Side-chain changes in a nanobody against an NFACT RNA-binding domain

The surface this nanobody covers is made up of a strand and loop near the target's N terminus, a stretch around a central helix, and the acidic C-terminal tail. The target is an NFACT RNA-binding domain-containing protein from Acidobacteriota, possibly just one domain of it. All structures and binding changes here come from a computational model, and none is measured.

Target: MKQTDYHIFRVGDWEVVVGKTALANDQLSIKTGKPKDFWFHIAGMPGSHVIARHPEHPDSCPREIRRVAAGLAAYFSKARKGGTCTVHWTTCSQVKKRPGAPAGQVVLKKFDVMKVKPLDPQALED

Starting nanobody: QVQLQESGGGLVQAGGSLRLSCAASGNTFGTKQMGWYRQAPGKEREFVAAIYRSGFTLYADSVKGRFTISRDNAKNTVYLQMNSLKPEDTAVYYCASLSNGYWGQGTQVTVSS

Here is the predicted structure of the unmutated complex.
Amino acid sequence: MKQTDYHIFRVGDWEVVVGKTALANDQLSIKTGKPKDFWFHIAGMPGSHVIARHPEHPDSCPREIRRVAAGLAAYFSKARKGGTCTVHWTTCSQVKKRPGAPAGQVVLKKFDVMKVKPLDPQALED
Amino acid sequence: QVQLQESGGGLVQAGGSLRLSCAASGNTFGTKQMGWYRQAPGKEREFVAAIYRSGFTLYADSVKGRFTISRDNAKNTVYLQMNSLKPEDTAVYYCASLSNGYWGQGTQVTVSS
Repeated sequence: MKQTDYHIFRVGDWEVVVGKTALANDQLSIKTGKPKDFWFHIAGMPGSHVIARHPEHPDSCPREIRRVAAGLAAYFSKARKGGTCTVHWTTCSQVKKRPGAPAGQVVLKKFDVMKVKPLDPQALED
Repeated sequence: QVQLQESGGGLVQAGGSLRLSCAASGNTFGTKQMGWYRQAPGKEREFVAAIYRSGFTLYADSVKGRFTISRDNAKNTVYLQMNSLKPEDTAVYYCASLSNGYWGQGTQVTVSS
């Protein structure tokens, strides 16, 4: 995974990764993301794919980590300057790419929704 | 190198309060995410709270509303104010700078019922 194609954030003991391009989103969601990694995307519009992962305990993503990842998904979308947005979240095991689909386009077998404001990534800078 | 030294642990009755301090030595304190983690006997270390250079904070679900993380960059110190303490909060509390991989030695907090 090329570092220049992704934003990477340390959020507590979790890692949150944001794809910068349609091809990076495909790589992240379909190749790099492990089945239990958590996946986030703005509802109903184009935006980055966002993965939250933990090297030791990926099975349960804490609420605060989900809020940050969803906030980044809203920020890296056309909803950036809006207020509260709806974000879809699921595990990578539920994210599928149909043969021949355009880069960045996936289908979700199952997902949940959450409402968040866009989170400016500058808040998470070291 | 950065060294982290926790203090302020002790024995306290349920419902009580305690403030932990973490003094950092070295030149990189003000530019790094700082956090608190804890480890109870027989359990794995778990995330408690984090604070970023920007002042943005995160809390574990189990402590949100009861614990407050803060920082004083002039003193190179991070604090954890723990209110409404419960026996389940009993643990060794560790200060950490995860971007640098530095951990303190820990301070014991024991909450009696």

Numbering is sequential along each chain, with no antibody scheme applied. Every mutation is in the binder, and each round starts from the best design so far.

For the S99Y variant in round one, predicted affinity falls relative to the starting design. Ser99 in CDR3 only grazes the target's Arg10 and Asp126, and tyrosine finds no steady partner. Some contacts appear elsewhere, but the binder's Gln33 loses its hydrogen bond to the Arg10 backbone, so the bulky ring may disturb its neighbours. Serine stays.

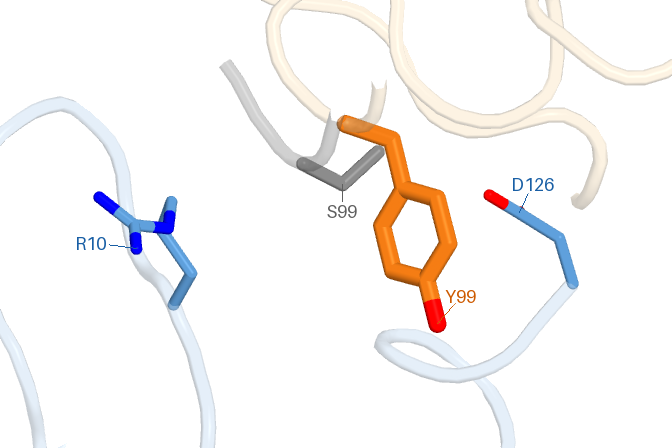
S99Y near the target's Arg10 and Asp126, with the old side chain gray, the new one orange and target residues blue. The close-ups each come from a single predicted structure, whose polar contacts are dashed; the discussion ignores those that don't recur across predictions.

In this model, T31R+Y52F appears to leave the binder better at binding. Position 31 in CDR1 only brushes the target's Asp126, before and after. In CDR2, Tyr52 hydrogen bonds to the target's Arg10 backbone and rests against Leu124, whereas phenylalanine gives up that bond and lies against both Val11 and Leu124. A nonpolar ring plausibly suits those greasy side chains, though neither mutation is tested alone. Both carry forward.

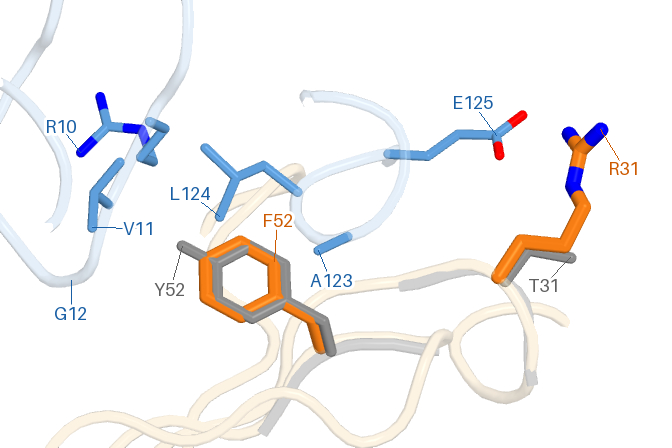
Y52F+T31R, with the target's Arg10, Val11, Gly12, Ala123, Leu124 and Glu125.

Benchmarked against the best design so far, F52N ranks far lower for predicted binding. Phe52 spans the target's Val11 and Leu124, and with asparagine the model cannot settle on a docked arrangement. A small polar amide is probably a poor cover for that hydrophobic patch.

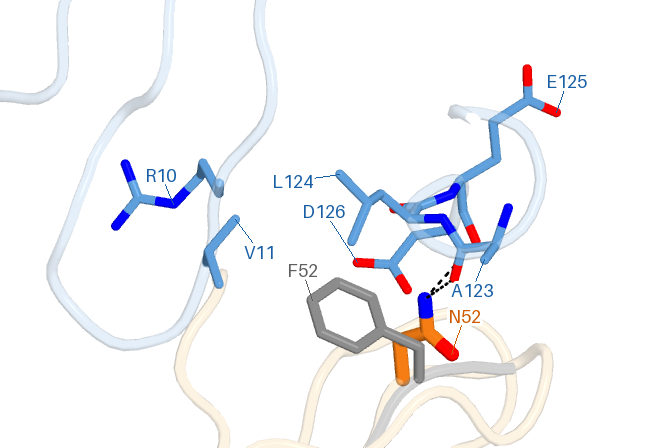
F52N among the target's Arg10, Val11, Ala123, Leu124, Glu125 and Asp126.

With R31M+S54W, the binder is expected to bind much less readily, and its placement becomes uncertain. Arg31 has little contact to lose, while Ser54 in CDR2 sits against the target's Ala123 and hydrogen bonds to its backbone. Tryptophan could be too large there, but the pair leaves the cause open.

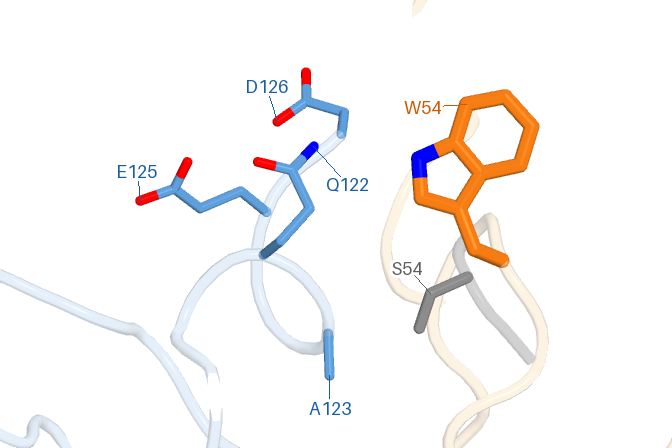
S54W beside the target's Gln122, Ala123, Glu125 and Asp126.

Should L98I be adopted, the target is predicted to be held more tightly. Leu98 in CDR3 merely skims the target's Arg10 and Gly12, while isoleucine settles against Gly12. Glycine leaves the backbone exposed, and isoleucine's branching close to its own main chain may fit that surface better. Ile98 joins the best design so far.

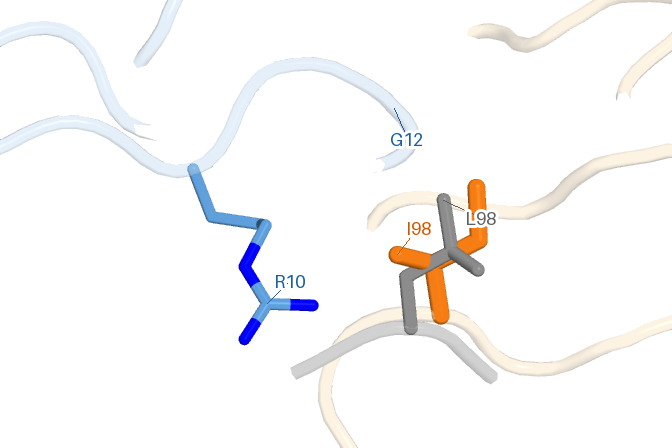
L98I next to the target's Arg10 and Gly12.

The next round evaluates Q33M, and the computed call is strongly unfavorable. Gln33 in CDR1 hydrogen bonds to the target backbone at Arg10 and Gly12. Methionine touches Arg10 and keeps the main-chain bond to Asp126, but it has no amide to make the other bonds, which likely explains the drop. The binder's Phe47 also loses contact with Gly12.

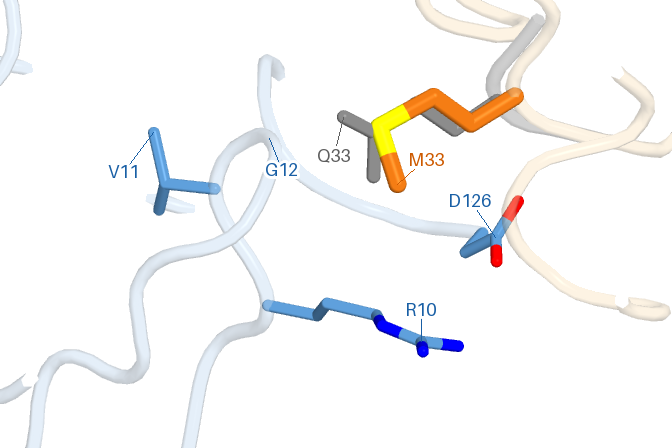
Q33M with the target's Arg10, Val11, Gly12 and Asp126.

For the R31E+F56D variant, predicted affinity falls steeply, and no reliable complex emerges. Phe56 in CDR2 normally nestles among the target's Val68, Leu119, Ala123 and Leu124, where burying a carboxylate should be costly. Glu31 also adds negative charge near the acidic tail, so both mutations may contribute.

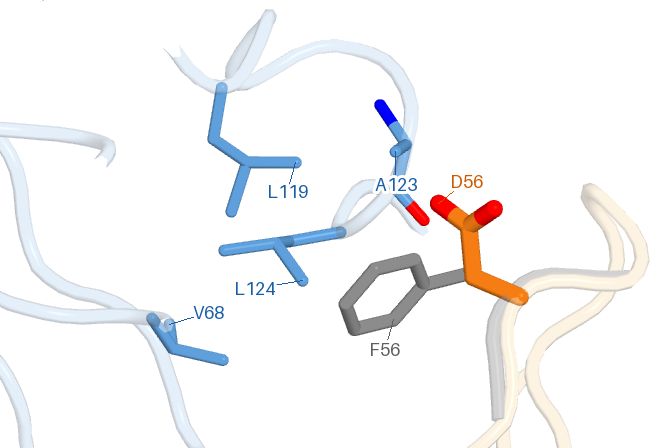
F56D laid onto the earlier design's pose, with the target's Val68, Leu119, Ala123 and Leu124.

R53Y appears, in the model, to leave the binder no better or worse at binding. Arg53 in CDR2 forms a salt bridge with the target's Glu125 in the starting design, but by now it only grazes Glu125 and Asp126. Tyrosine makes no lasting contact, suggesting that the charge adds little. Arginine stays.

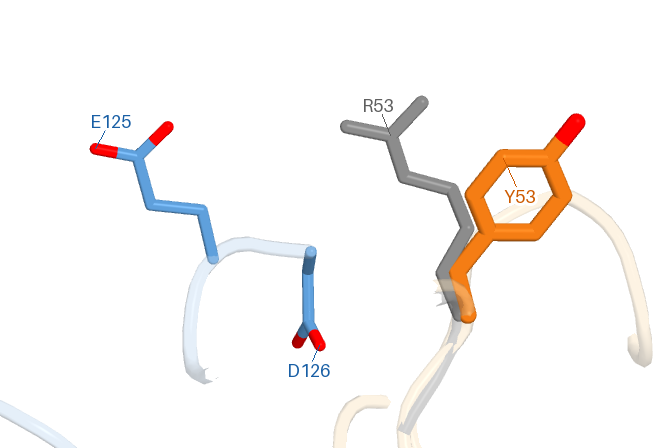
R53Y near the target's Glu125 and Asp126.

Set against the best design so far, I98V ranks lower for predicted binding. Isoleucine's contact with the target's Gly12 fades to a light brush with Arg10 and Gly12. Valine has the same branching but is a carbon shorter, so this site seems to need reach as well as shape.

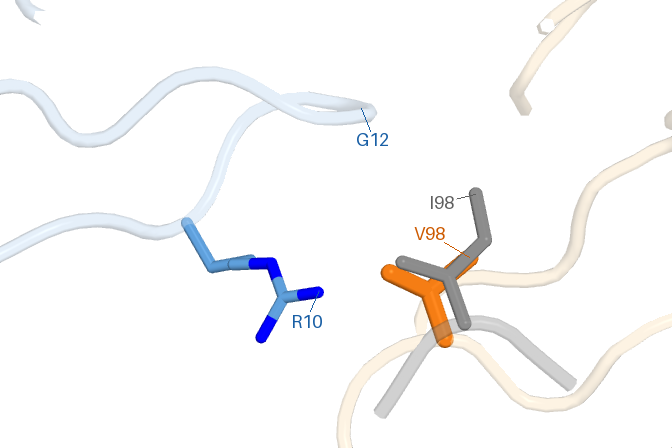
I98V beside the target's Arg10 and Gly12.

Given F52L, the binder is modelled as binding far less readily. Leucine still touches the target's Val11 and Leu124, but the binder's Phe56 picks up Val11 and loses Leu119 and Ala123, and its Glu44 loses a hydrogen bond to the target's His57. The ring at 52 may therefore help position its neighbours, a job that hydrophobicity alone does not seem to do.

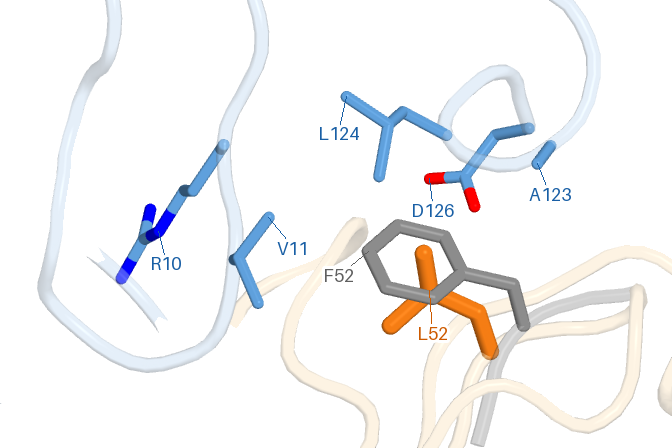
F52L with the target's Arg10, Val11, Ala123, Leu124 and Asp126.

Should S54D+Y59G be adopted, the predicted hold on the target is much weaker, with no dependable docking. Aspartate cannot donate a hydrogen bond to the target's Ala123 backbone as Ser54's hydroxyl can. Tyr59 bonds to the target's Glu64 through its main chain, which glycine retains, but the extra flexibility could loosen CDR2. The effects cannot be separated.

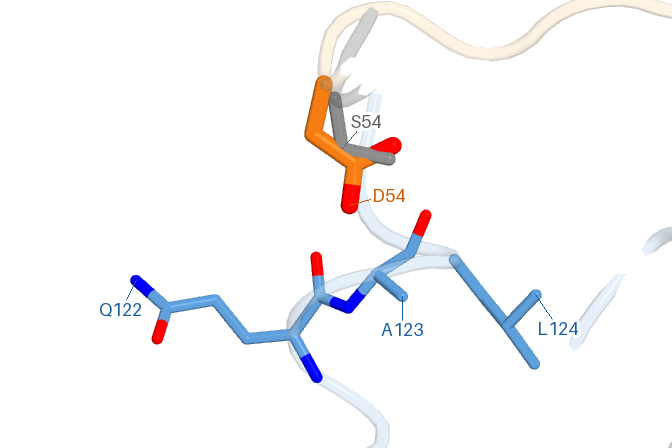
S54D laid onto the earlier design's pose, near the target's Gln122, Ala123 and Leu124.

F52V+L58D comes next, and the computed verdict is strongly unfavorable. The model cannot place this variant with confidence. Valine removes the ring that covers the target's Val11 and Leu124, while aspartate puts a negative charge where Leu58 in CDR2 touches Val11 and the acidic Glu64. Either could be enough.

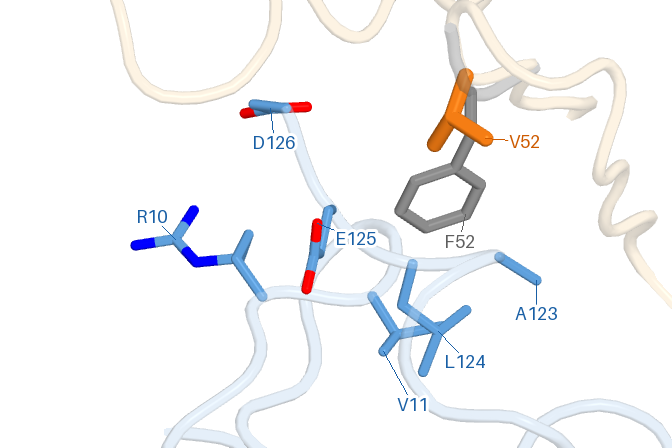
F52V laid onto the earlier design's pose, with the target's Arg10, Val11 and Ala123 through Asp126.

For the R53K variant, predicted affinity stays about level. Lysine lies against the target's Glu125, which arginine only skims, yet brings no clear benefit. Together with the tyrosine result, this suggests a tolerant position, and Arg53 remains.

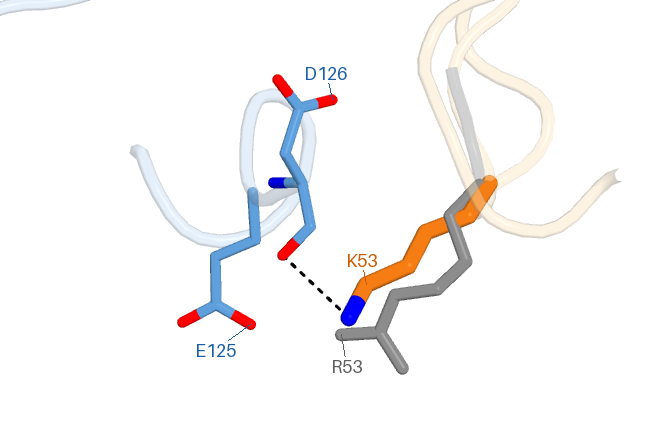
R53K near the target's Glu125 and Asp126.

In this model, R31Y appears to leave binding about where it is. Both side chains only graze the target's Asp126, so a positive charge seems unnecessary here. That hints, without proving it, that Y52F supplies the gain in round two. Arg31 is kept.

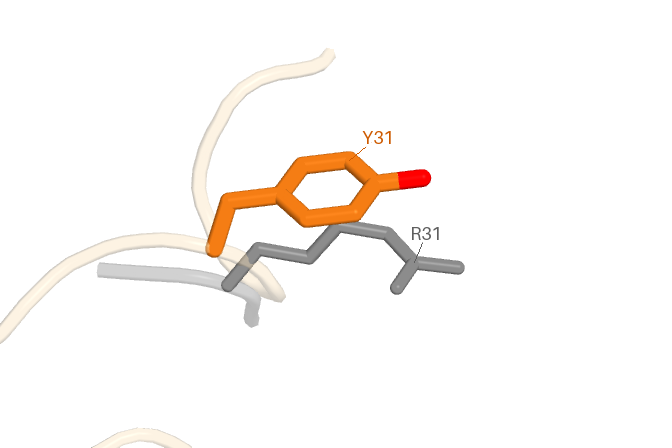
R31Y, with no target residue close enough to be drawn.

Compared with the best design so far, R31I+L58Y ranks far lower for predicted binding. Ile31 has no steady partner, while Tyr58 adds the target's Gly12 and Ile65 to leucine's contacts with Val11 and Glu64. Meanwhile the binder's Gln33 and Ser99 both lose hydrogen bonds to Asp126. The larger ring may push the binder out of position, though R31I could also be responsible.

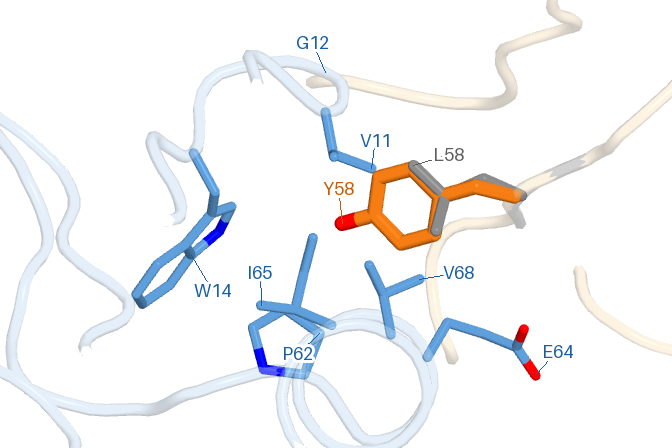
L58Y among the target's Val11, Gly12, Trp14, Pro62, Glu64, Ile65 and Val68.

With S99D, the binder is expected to bind less readily. In the best design so far, Ser99 hydrogen bonds to the target's Asp126, and aspartate replaces that bond with a close approach of negative charges. The binder's Gln33 loses its main-chain bond to Asp126 too, consistent with repulsion of the tail. Serine again stays.

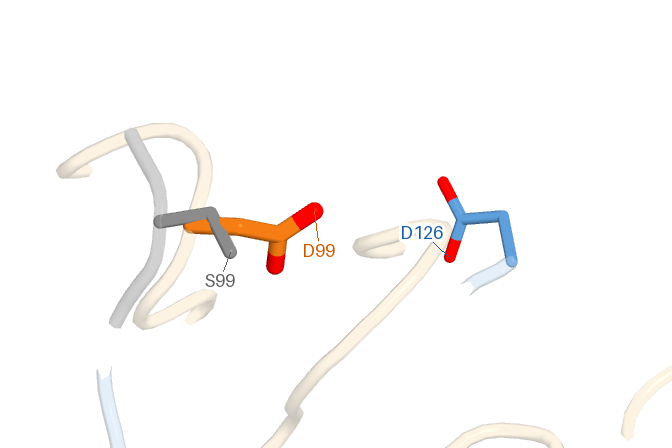
S99D next to the target's Asp126.

Should L58V be adopted, the model predicts a tighter hold on the target. Leu58 touches the target's Val11 and Glu64, whereas valine keeps only Val11. The contacts do not explain the gain by themselves, but a compact side chain may ease crowding beside the helix. Val58 is kept.

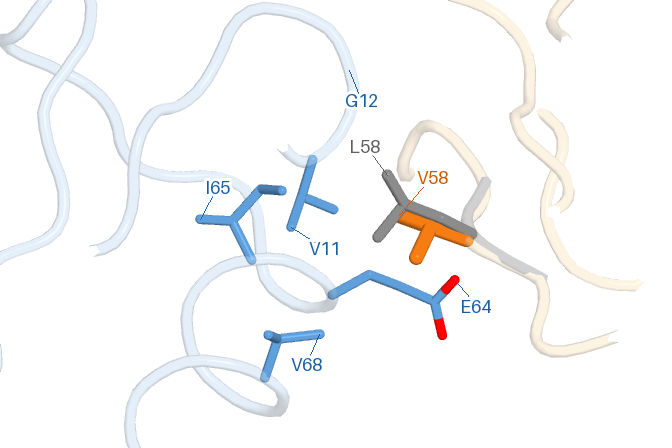
L58V with the target's Val11, Gly12, Glu64, Ile65 and Val68.

The best design overall is T31R+Y52F+L58V+L98I. It ranks far above the start for predicted binding, and its interface is modelled with confidence.

Final nanobody: QVQLQESGGGLVQAGGSLRLSCAASGNTFGRKQMGWYRQAPGKEREFVAAIFRSGFTVYADSVKGRFTISRDNAKNTVYLQMNSLKPEDTAVYYCASISNGYWGQGTQVTVSS

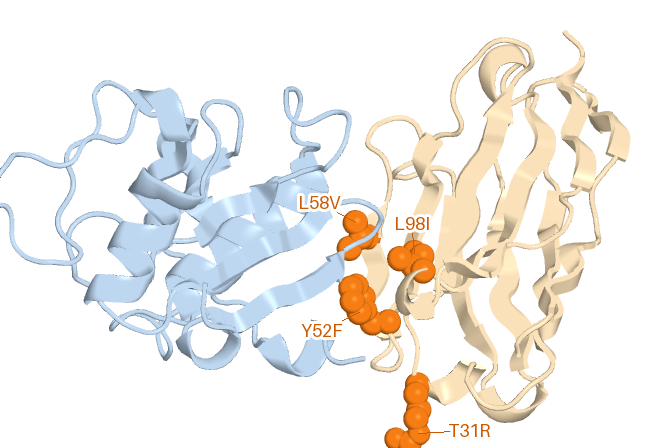
The whole final complex, with the target pale blue, the binder pale orange and side chains that differ from the start as orange spheres.

For this target, the predictions favor a hydrophobic centre supplied by CDR2: an aromatic ring at binder position 52, preferably phenylalanine, over the target's Val11 and Leu124, and a compact valine at 58 against Val11. Phe56 fills the patch formed by the target's Val68, Leu119, Ala123 and Leu124, with Ser54 bonding to Ala123, although both are only changed alongside other mutations.

Around that centre, the model favors the binder's Gln33 for bonding to the target backbone at Arg10 and Gly12, Ile98 for fitting against that same stretch, and a small, uncharged Ser99 facing Asp126. Binder positions 31 and 53 look tolerant of the single swaps tried. The predictions argue against losing the ring at 52 or the amide at 33, shortening 98, and putting bulk or negative charge at 99. Less certainly, they also discourage bulky or acidic residues at 54 and 58, and an acid at 56.